# Designing a minibinder against a Methanoregulaceae nucleotidyltransferase domain protein

The target was a nucleotidyltransferase domain protein from Methanoregulaceae. Its site was a largely helical surface, with adjoining strand and loop residues, where hydrophobic side chains lay among acidic ones.

Target sequence: MVKREVLKIVNFLEDRLKEHGLHNARLIVFGSHATGQAHKGSDIDIAIVSDEFEGKDIFERAKMTQDAEILTVRTYRVPLDIVTLSTREYREGKSAIVEYVKEGAVIPSRSPPRSSPSSI

Starting binder, 67 residues: MEEELREYVRLLVGPSMARQAGSFSPEEYEKLMDLLEDRARQLKGDEELERVAELNRRFRERERARQ

All structures and binding outcomes described here were computed, and none was measured.

At the start, binder M17, F24, E28, K31 and L32 gathered around target F59. Binder K31, R19 and R39 formed salt bridges with target D57, D81 and D67, respectively. Each candidate carried replacements in the binder and was compared with the reference, meaning the best design up to that point.

## L11P

Binder L11, in helix 1, grazed target I70. L11P was a predicted loss for binding and was dropped. The candidate could not be placed reliably on the target. Proline lacks the backbone NH that a helix needs, so it may have distorted helix 1.

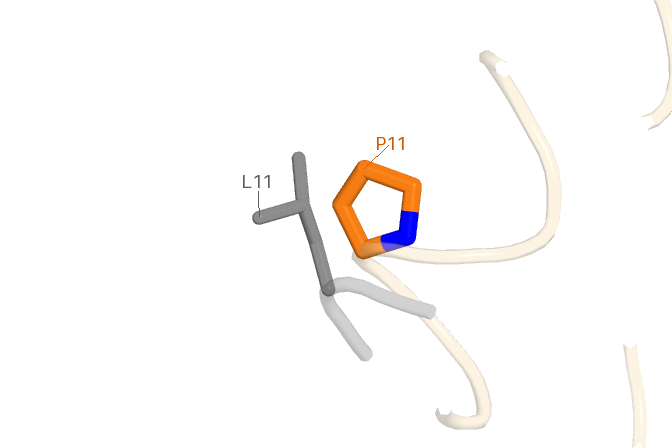
L11P laid onto the earlier design's pose, with the old side chain gray, the new one orange, and no target residue (otherwise blue) near enough to draw. These views use one predicted model apiece and draw its polar contacts as dashes; a bond that most other predictions lack is treated as absent in the text.

## M33Y+Q42R

Neither M33 nor Q42, both in binder helix 3, had a steady partner on the target. Judged against the reference, this candidate's predicted hold was firmer, and both replacements were carried forward.

Y33 made no lasting contact, whereas R42 lay against target Q66 and I70 and formed a salt bridge with D67. Binder D38 gained a hydrogen bond to Q66, while R39 stopped packing against that residue. The new charge pair was a plausible cause, although Q42R was not tested alone.

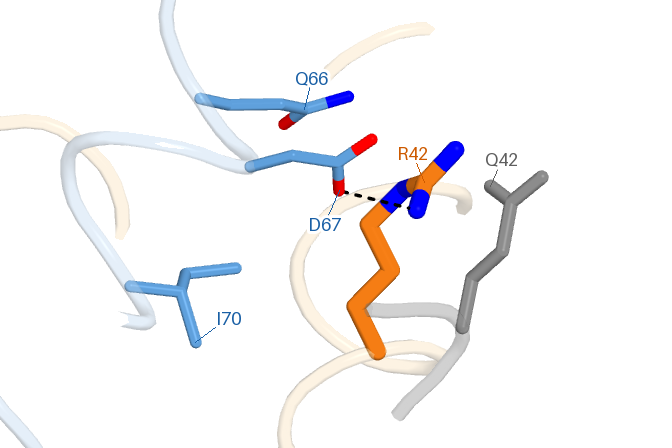
Q42R with target Q66, D67 and I70, the old binder laid onto the new pose.

## R39I+L49V+V52M

In the new reference, binder R39 in helix 3 hydrogen-bonded to target Q66 and formed a salt bridge with E69. L49 and V52, in helix 4, brushed target V73. In silico, R39I+L49V+V52M lowered affinity, and the reference stood.

I39 rested against Q66, V49 skimmed target R74, and M52 had no steady partner. Binder M17 gained packing with target F59 and R19 a salt bridge with D81, but S16 lost its hydrogen bond to D81 and R42 its packing with I70. Losing the polar bonds of R39 probably contributed.

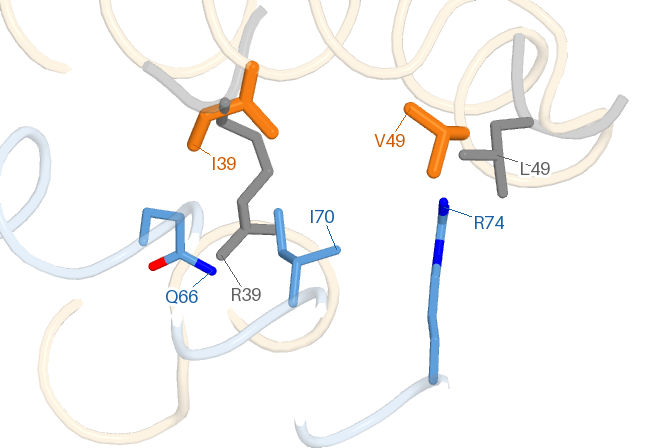
R39I+L49V with target Q66, I70 and R74, the old binder laid onto the new pose.

## P15N+D46V

Binder P15, in helix 2, sat against target D81, while D46 in helix 4 packed and formed a salt bridge with target R74. With P15N+D46V, binding was expected to fall far below that of the reference, and the pair was discarded.

No dependable bound arrangement emerged. Removing a rigid proline, breaking the charge pair, or both could have been responsible.

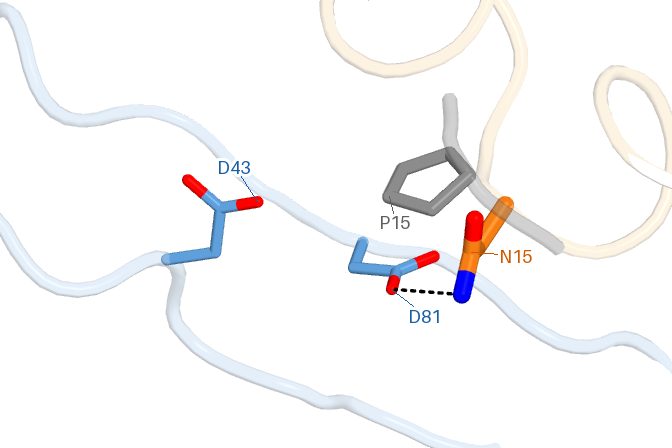
P15N with target D43 and D81.

## F24Y+E48N

Binder F24, in a loop, lay against target I58 and F59, and E48 in helix 4 just reached target R77. Following F24Y+E48N, the binder was predicted to bind much more weakly, so neither replacement was kept.

Its position on the target became uncertain. A tyrosine hydroxyl may have suited the hydrophobic patch poorly, though an effect of E48N could not be excluded.

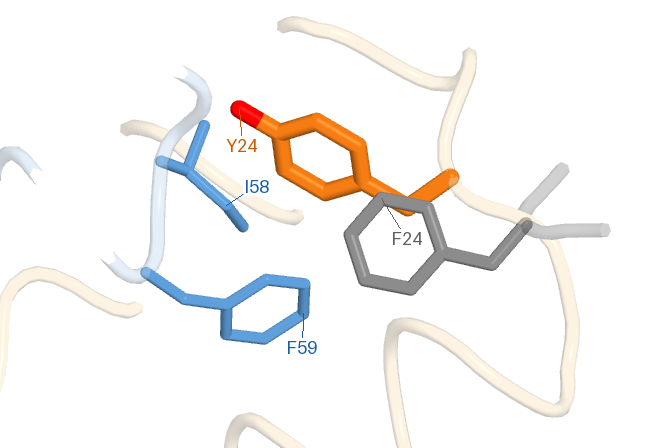
F24Y with target I58 and F59.

## E28D

Binder E28, in helix 3, leaned on target F59. With E28D, the modelled complex stayed about as strong as before, and the reference was retained.

D28 still met F59, although the salt bridge between binder D46 and target R74 disappeared. A shorter acidic side chain apparently served about equally well here.

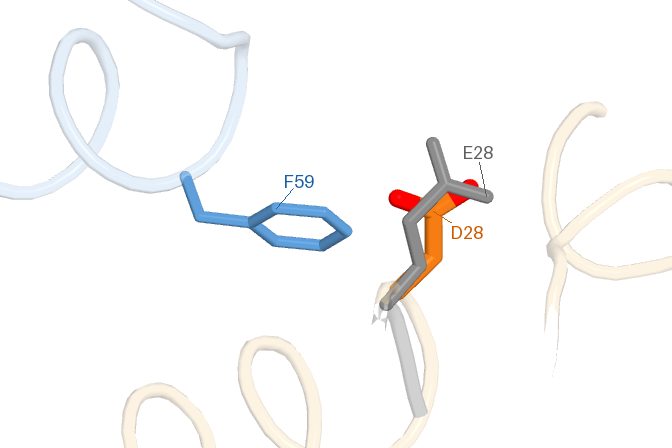
E28D with target F59.

## R39L

Binder R39, the partner of target Q66 and E69, was replaced on its own. R39L was a computed loss for binding and was not adopted.

Leucine packed against Q66 but could supply neither the hydrogen bond nor the salt bridge. Binder M17 and Q20 gained packing with target F59 and I58, respectively, while S16 and D38 lost their hydrogen bonds to D81 and Q66, and L35 came off A62. Hydrophobic contact seemed a poor substitute for arginine's polar bonds.

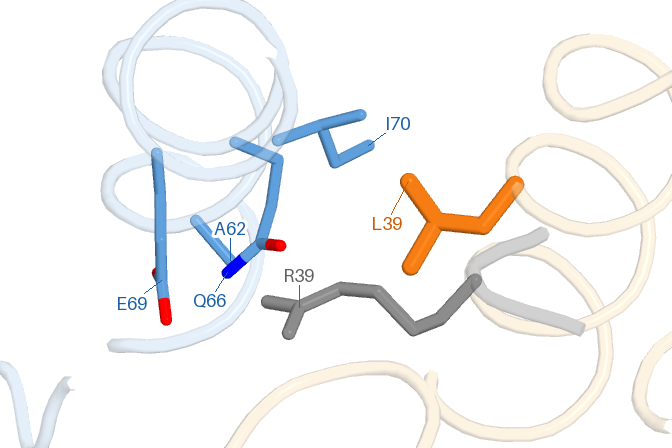
R39L with target A62, Q66, E69 and I70.

## R39V+L49M

Binder R39 engaged target Q66 and E69, while L49 lightly touched V73. The modelled hold of R39V+L49M was looser than that of the reference, which stayed in place.

The binder shifted on the target, with V39 against Q66 and M49 lacking a steady contact. Binder L12 gained a backbone hydrogen bond to Q66 and M17 met target F59, but the S16 and D38 hydrogen bonds went, as did R42's packing with Q66. As with isoleucine and leucine, the missing arginine was the likely cost.

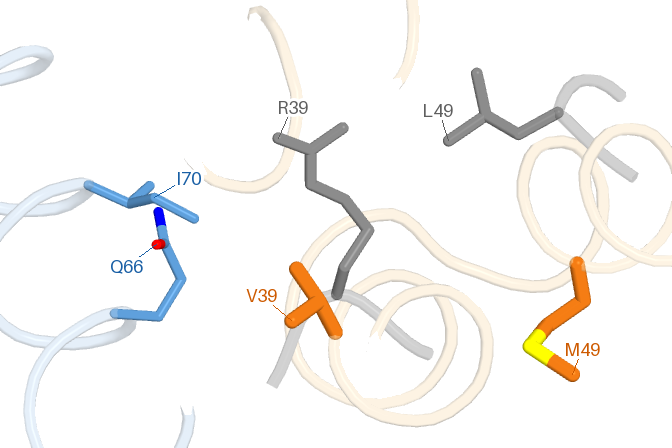
R39V+L49M with target Q66 and I70, the old binder laid onto the new pose.

## E28I

Binder E28 lay against the ring of target F59. In silico, E28I lowered affinity sharply, and it was rejected.

No trustworthy placement was found. Isoleucine might have seemed a natural partner for an aromatic ring, but the tolerance of aspartate suggested that the acidic group mattered, perhaps by steadying the nearby binder K31.

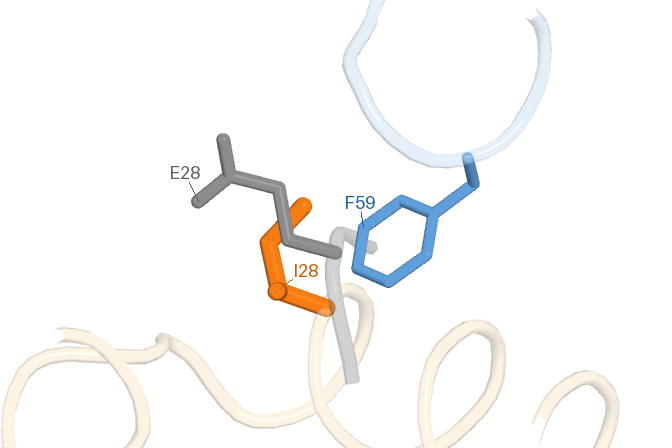
E28I with target F59.

## P15S+V52I

Binder P15 contacted target D81, and V52 made glancing contact with V73. With P15S+V52I, binding was expected to decrease greatly, and the reference was unchanged.

The binding mode was unresolved. Both candidates lacking P15 fared badly, hinting that proline helped shape helix 2, but each carried another replacement too.

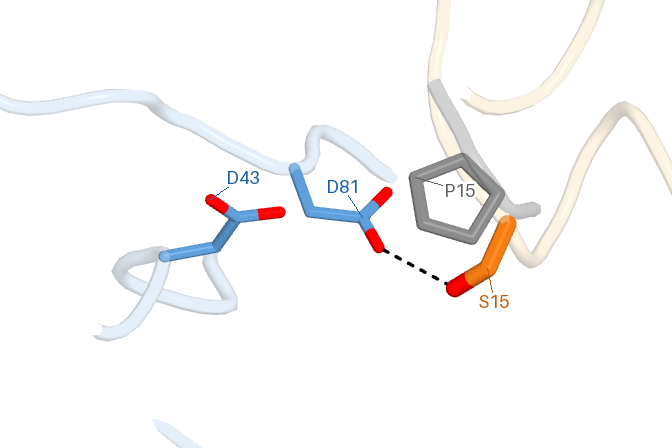
P15S with target D43 and D81.

## E28K+L49Q

Binder E28 flanked target F59, and L49 sat at the edge of V73. Following E28K+L49Q, predicted binding was far weaker, and the pair was set aside.

New contacts could not be assigned with confidence. The result fitted a preference for an acid at position 28, although L49Q may have contributed.

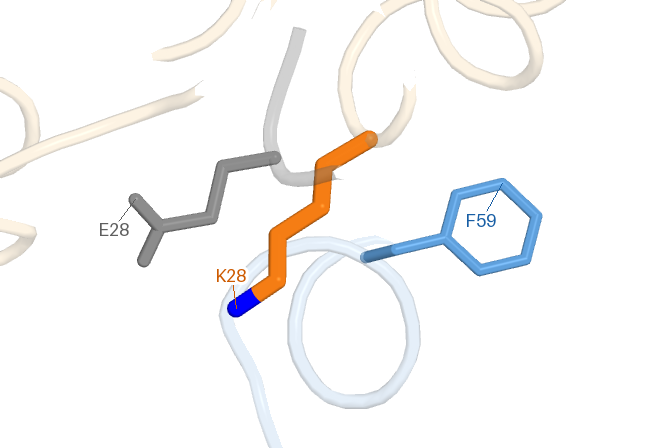
E28K with target F59.

## L49A

Binder L49, only marginally in contact with target V73, was shortened to alanine. Owing to L49A, the modelled complex strengthened, and this candidate became the reference.

A49 had no steady target contact, and binder D46 lost its salt bridge with target R74, so the contacts did not explain the gain. Alanine may have preserved the helix while removing bulk that did little.

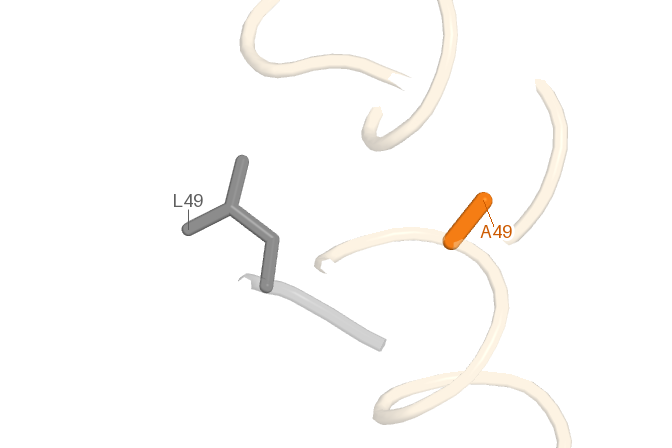
L49A, the old binder laid onto the new pose, with no target residue near enough to draw.

## F24R+E28R+R42K

Binder F24 covered target I58 and F59, and E28 adjoined F59. R42 made a salt bridge with target D67 and a backbone hydrogen bond to R74. F24R+E28R+R42K was a large predicted loss for binding and was abandoned.

The candidate had no well-defined position on the target. It placed charge against a hydrophobic patch, reversed the charge at 28 and shortened the residue at 42, any of which might have hurt.

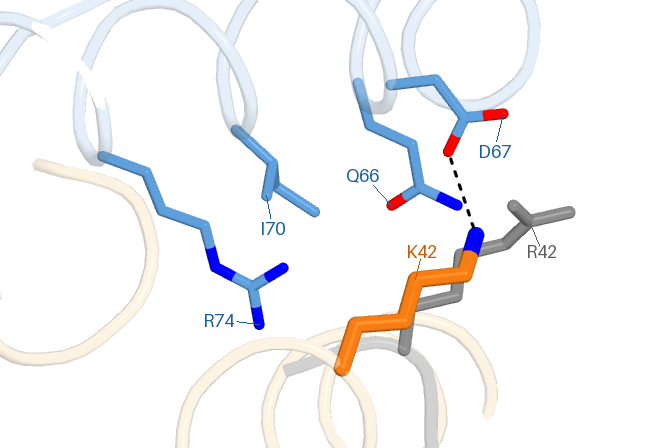
R42K with target Q66, D67, I70 and R74.

## D38E+E48K+N56R

Binder D38, in helix 3, hydrogen-bonded to target Q66, while E48 and N56 in helix 4 had no steady target contact. Judged against the reference, this candidate's predicted hold was far firmer, and all three replacements were carried forward.

E38 only brushed Q66, and neither K48 nor R56 found a lasting partner. Binder P15 gained packing with target D43, while D34 lost a salt bridge with target K63. These contacts did not account for so large a gain. Added positive charge may have complemented the site's acidic residues at a distance, but no replacement was isolated.

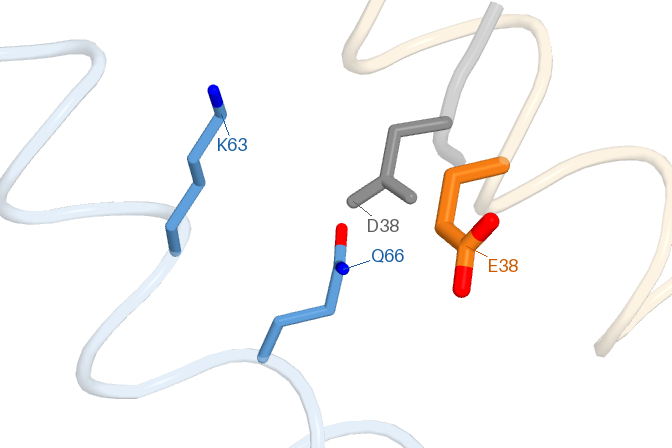
D38E with target K63 and Q66.

## Y29K+K44Y

Binder Y29 and K44, in helix 3, made no persistent contact with the target. With Y29K+K44Y, binding was expected to stay about level, so the reference was kept.

Neither new side chain engaged the target. Binder E38 gained a hydrogen bond to target Q66, without an evident net benefit.

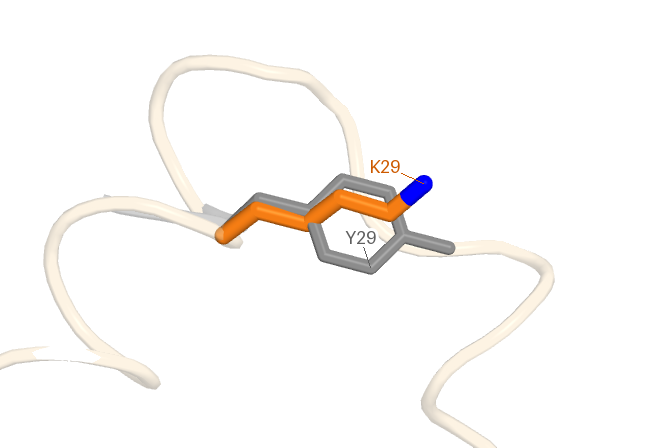
Y29K, with no target residue near enough to draw.

## E38K

Binder E38 lay just within reach of target Q66. Following E38K, the binder was predicted to bind more weakly, and glutamate was retained.

K38 had no steady target contact. Lysine could not accept a hydrogen bond from Q66 and may have repelled the neighbouring binder R39 and R42. Extra positive charge evidently did not help everywhere.

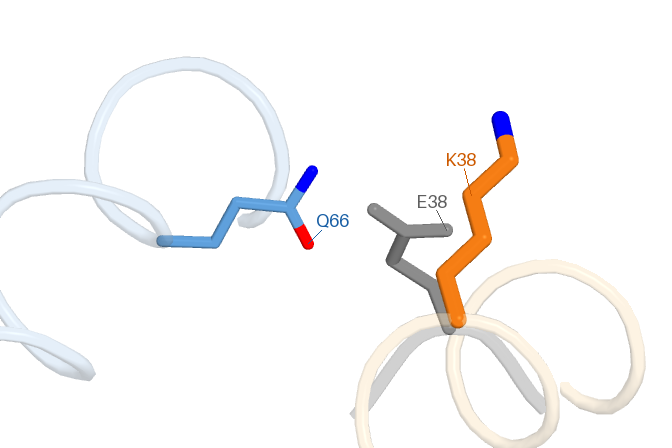
E38K with target Q66.

## K31V+L32V

Binder K31 and L32, in helix 3, both pressed against target F59, and K31 formed a salt bridge with D57. Owing to K31V+L32V, the computed complex weakened greatly, and the pair was dropped.

No reliable bound structure resulted. The short, branched valines removed the charge, probably covered F59 less well and may have destabilised the helix. Their separate effects were unknown.

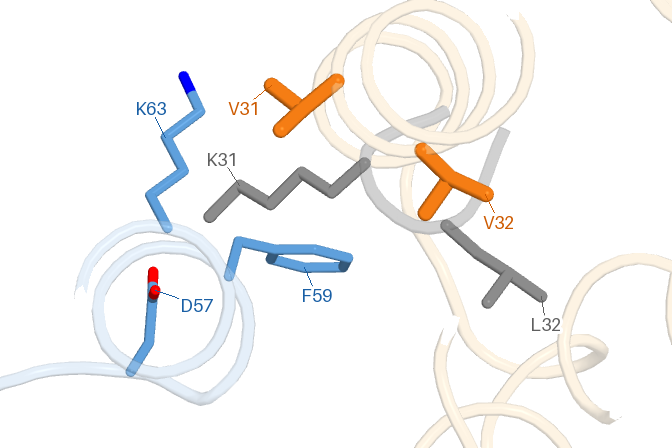
K31V+L32V with target D57, F59 and K63.

## V9I+K44Y

Binder V9 in helix 1 and K44 in helix 3 both lacked steady target contacts. V9I+K44Y was a predicted gain for binding and became the reference.

Neither I9 nor Y44 engaged the target, but binder E38 gained a hydrogen bond to target Q66, and R39 gained one to the backbone of A62. The effect was probably indirect, perhaps through packing within the binder. K44Y had brought no net gain alongside Y29K, but V9I was never tested alone, so the credit remained unassigned.

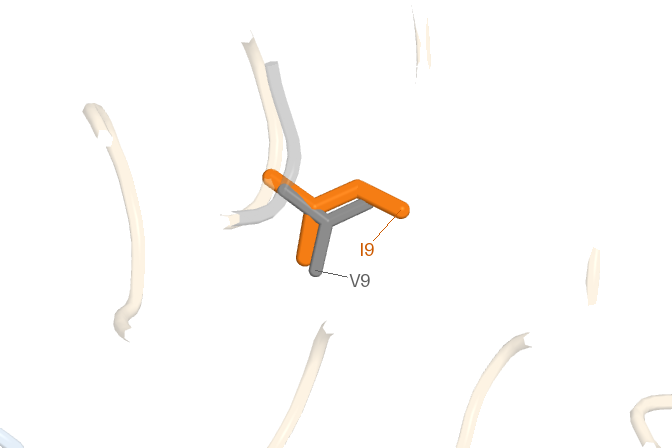
V9I, with no target residue near enough to draw.

## The final design and what the target favoured

The best design combined V9I+M33Y+D38E+Q42R+K44Y+E48K+L49A+N56R. It was predicted to bind far better than the starting binder, and its interface was modelled with confidence.

Final sequence: MEEELREYIRLLVGPSMARQAGSFSPEEYEKLYDLLEERARRLYGDEKAERVAELRRRFRERERARQ

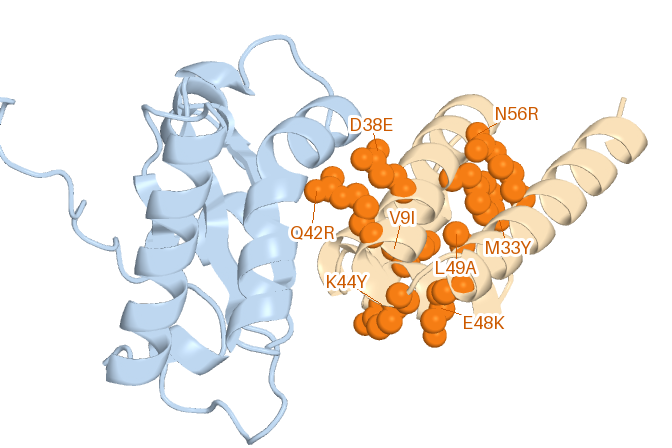
The whole final complex, with the target pale blue, the binder pale orange and side chains that differ from the start as orange spheres.

The predictions favoured a binder that covered the target's hydrophobic residues and paired with the acids around them. Binder M17 and F24 covered target I58, while F24, E28, K31 and L32 surrounded F59, with K31 also bridging to D57. In helix 2, binder P15 rested against target D43 and D81, and S16 hydrogen-bonded to D81.

Further along helix 3, the preferred side chains were arginine at 39, for target A62, Q66 and E69, arginine at 42, for D67 and I70, and an acid at 38, for Q66. Binder L35 and L43 added hydrophobic contact with target A62 and I70. Away from the interface, the predictions favoured alanine over leucine at 49 and, less certainly, a more positive helix 4.

They disfavoured proline at binder position 11, aliphatic residues at 39, lysine at 38 and loss of the acid at 28. On the evidence of combined replacements only, they also favoured leaving P15, F24, K31 and L32 in place.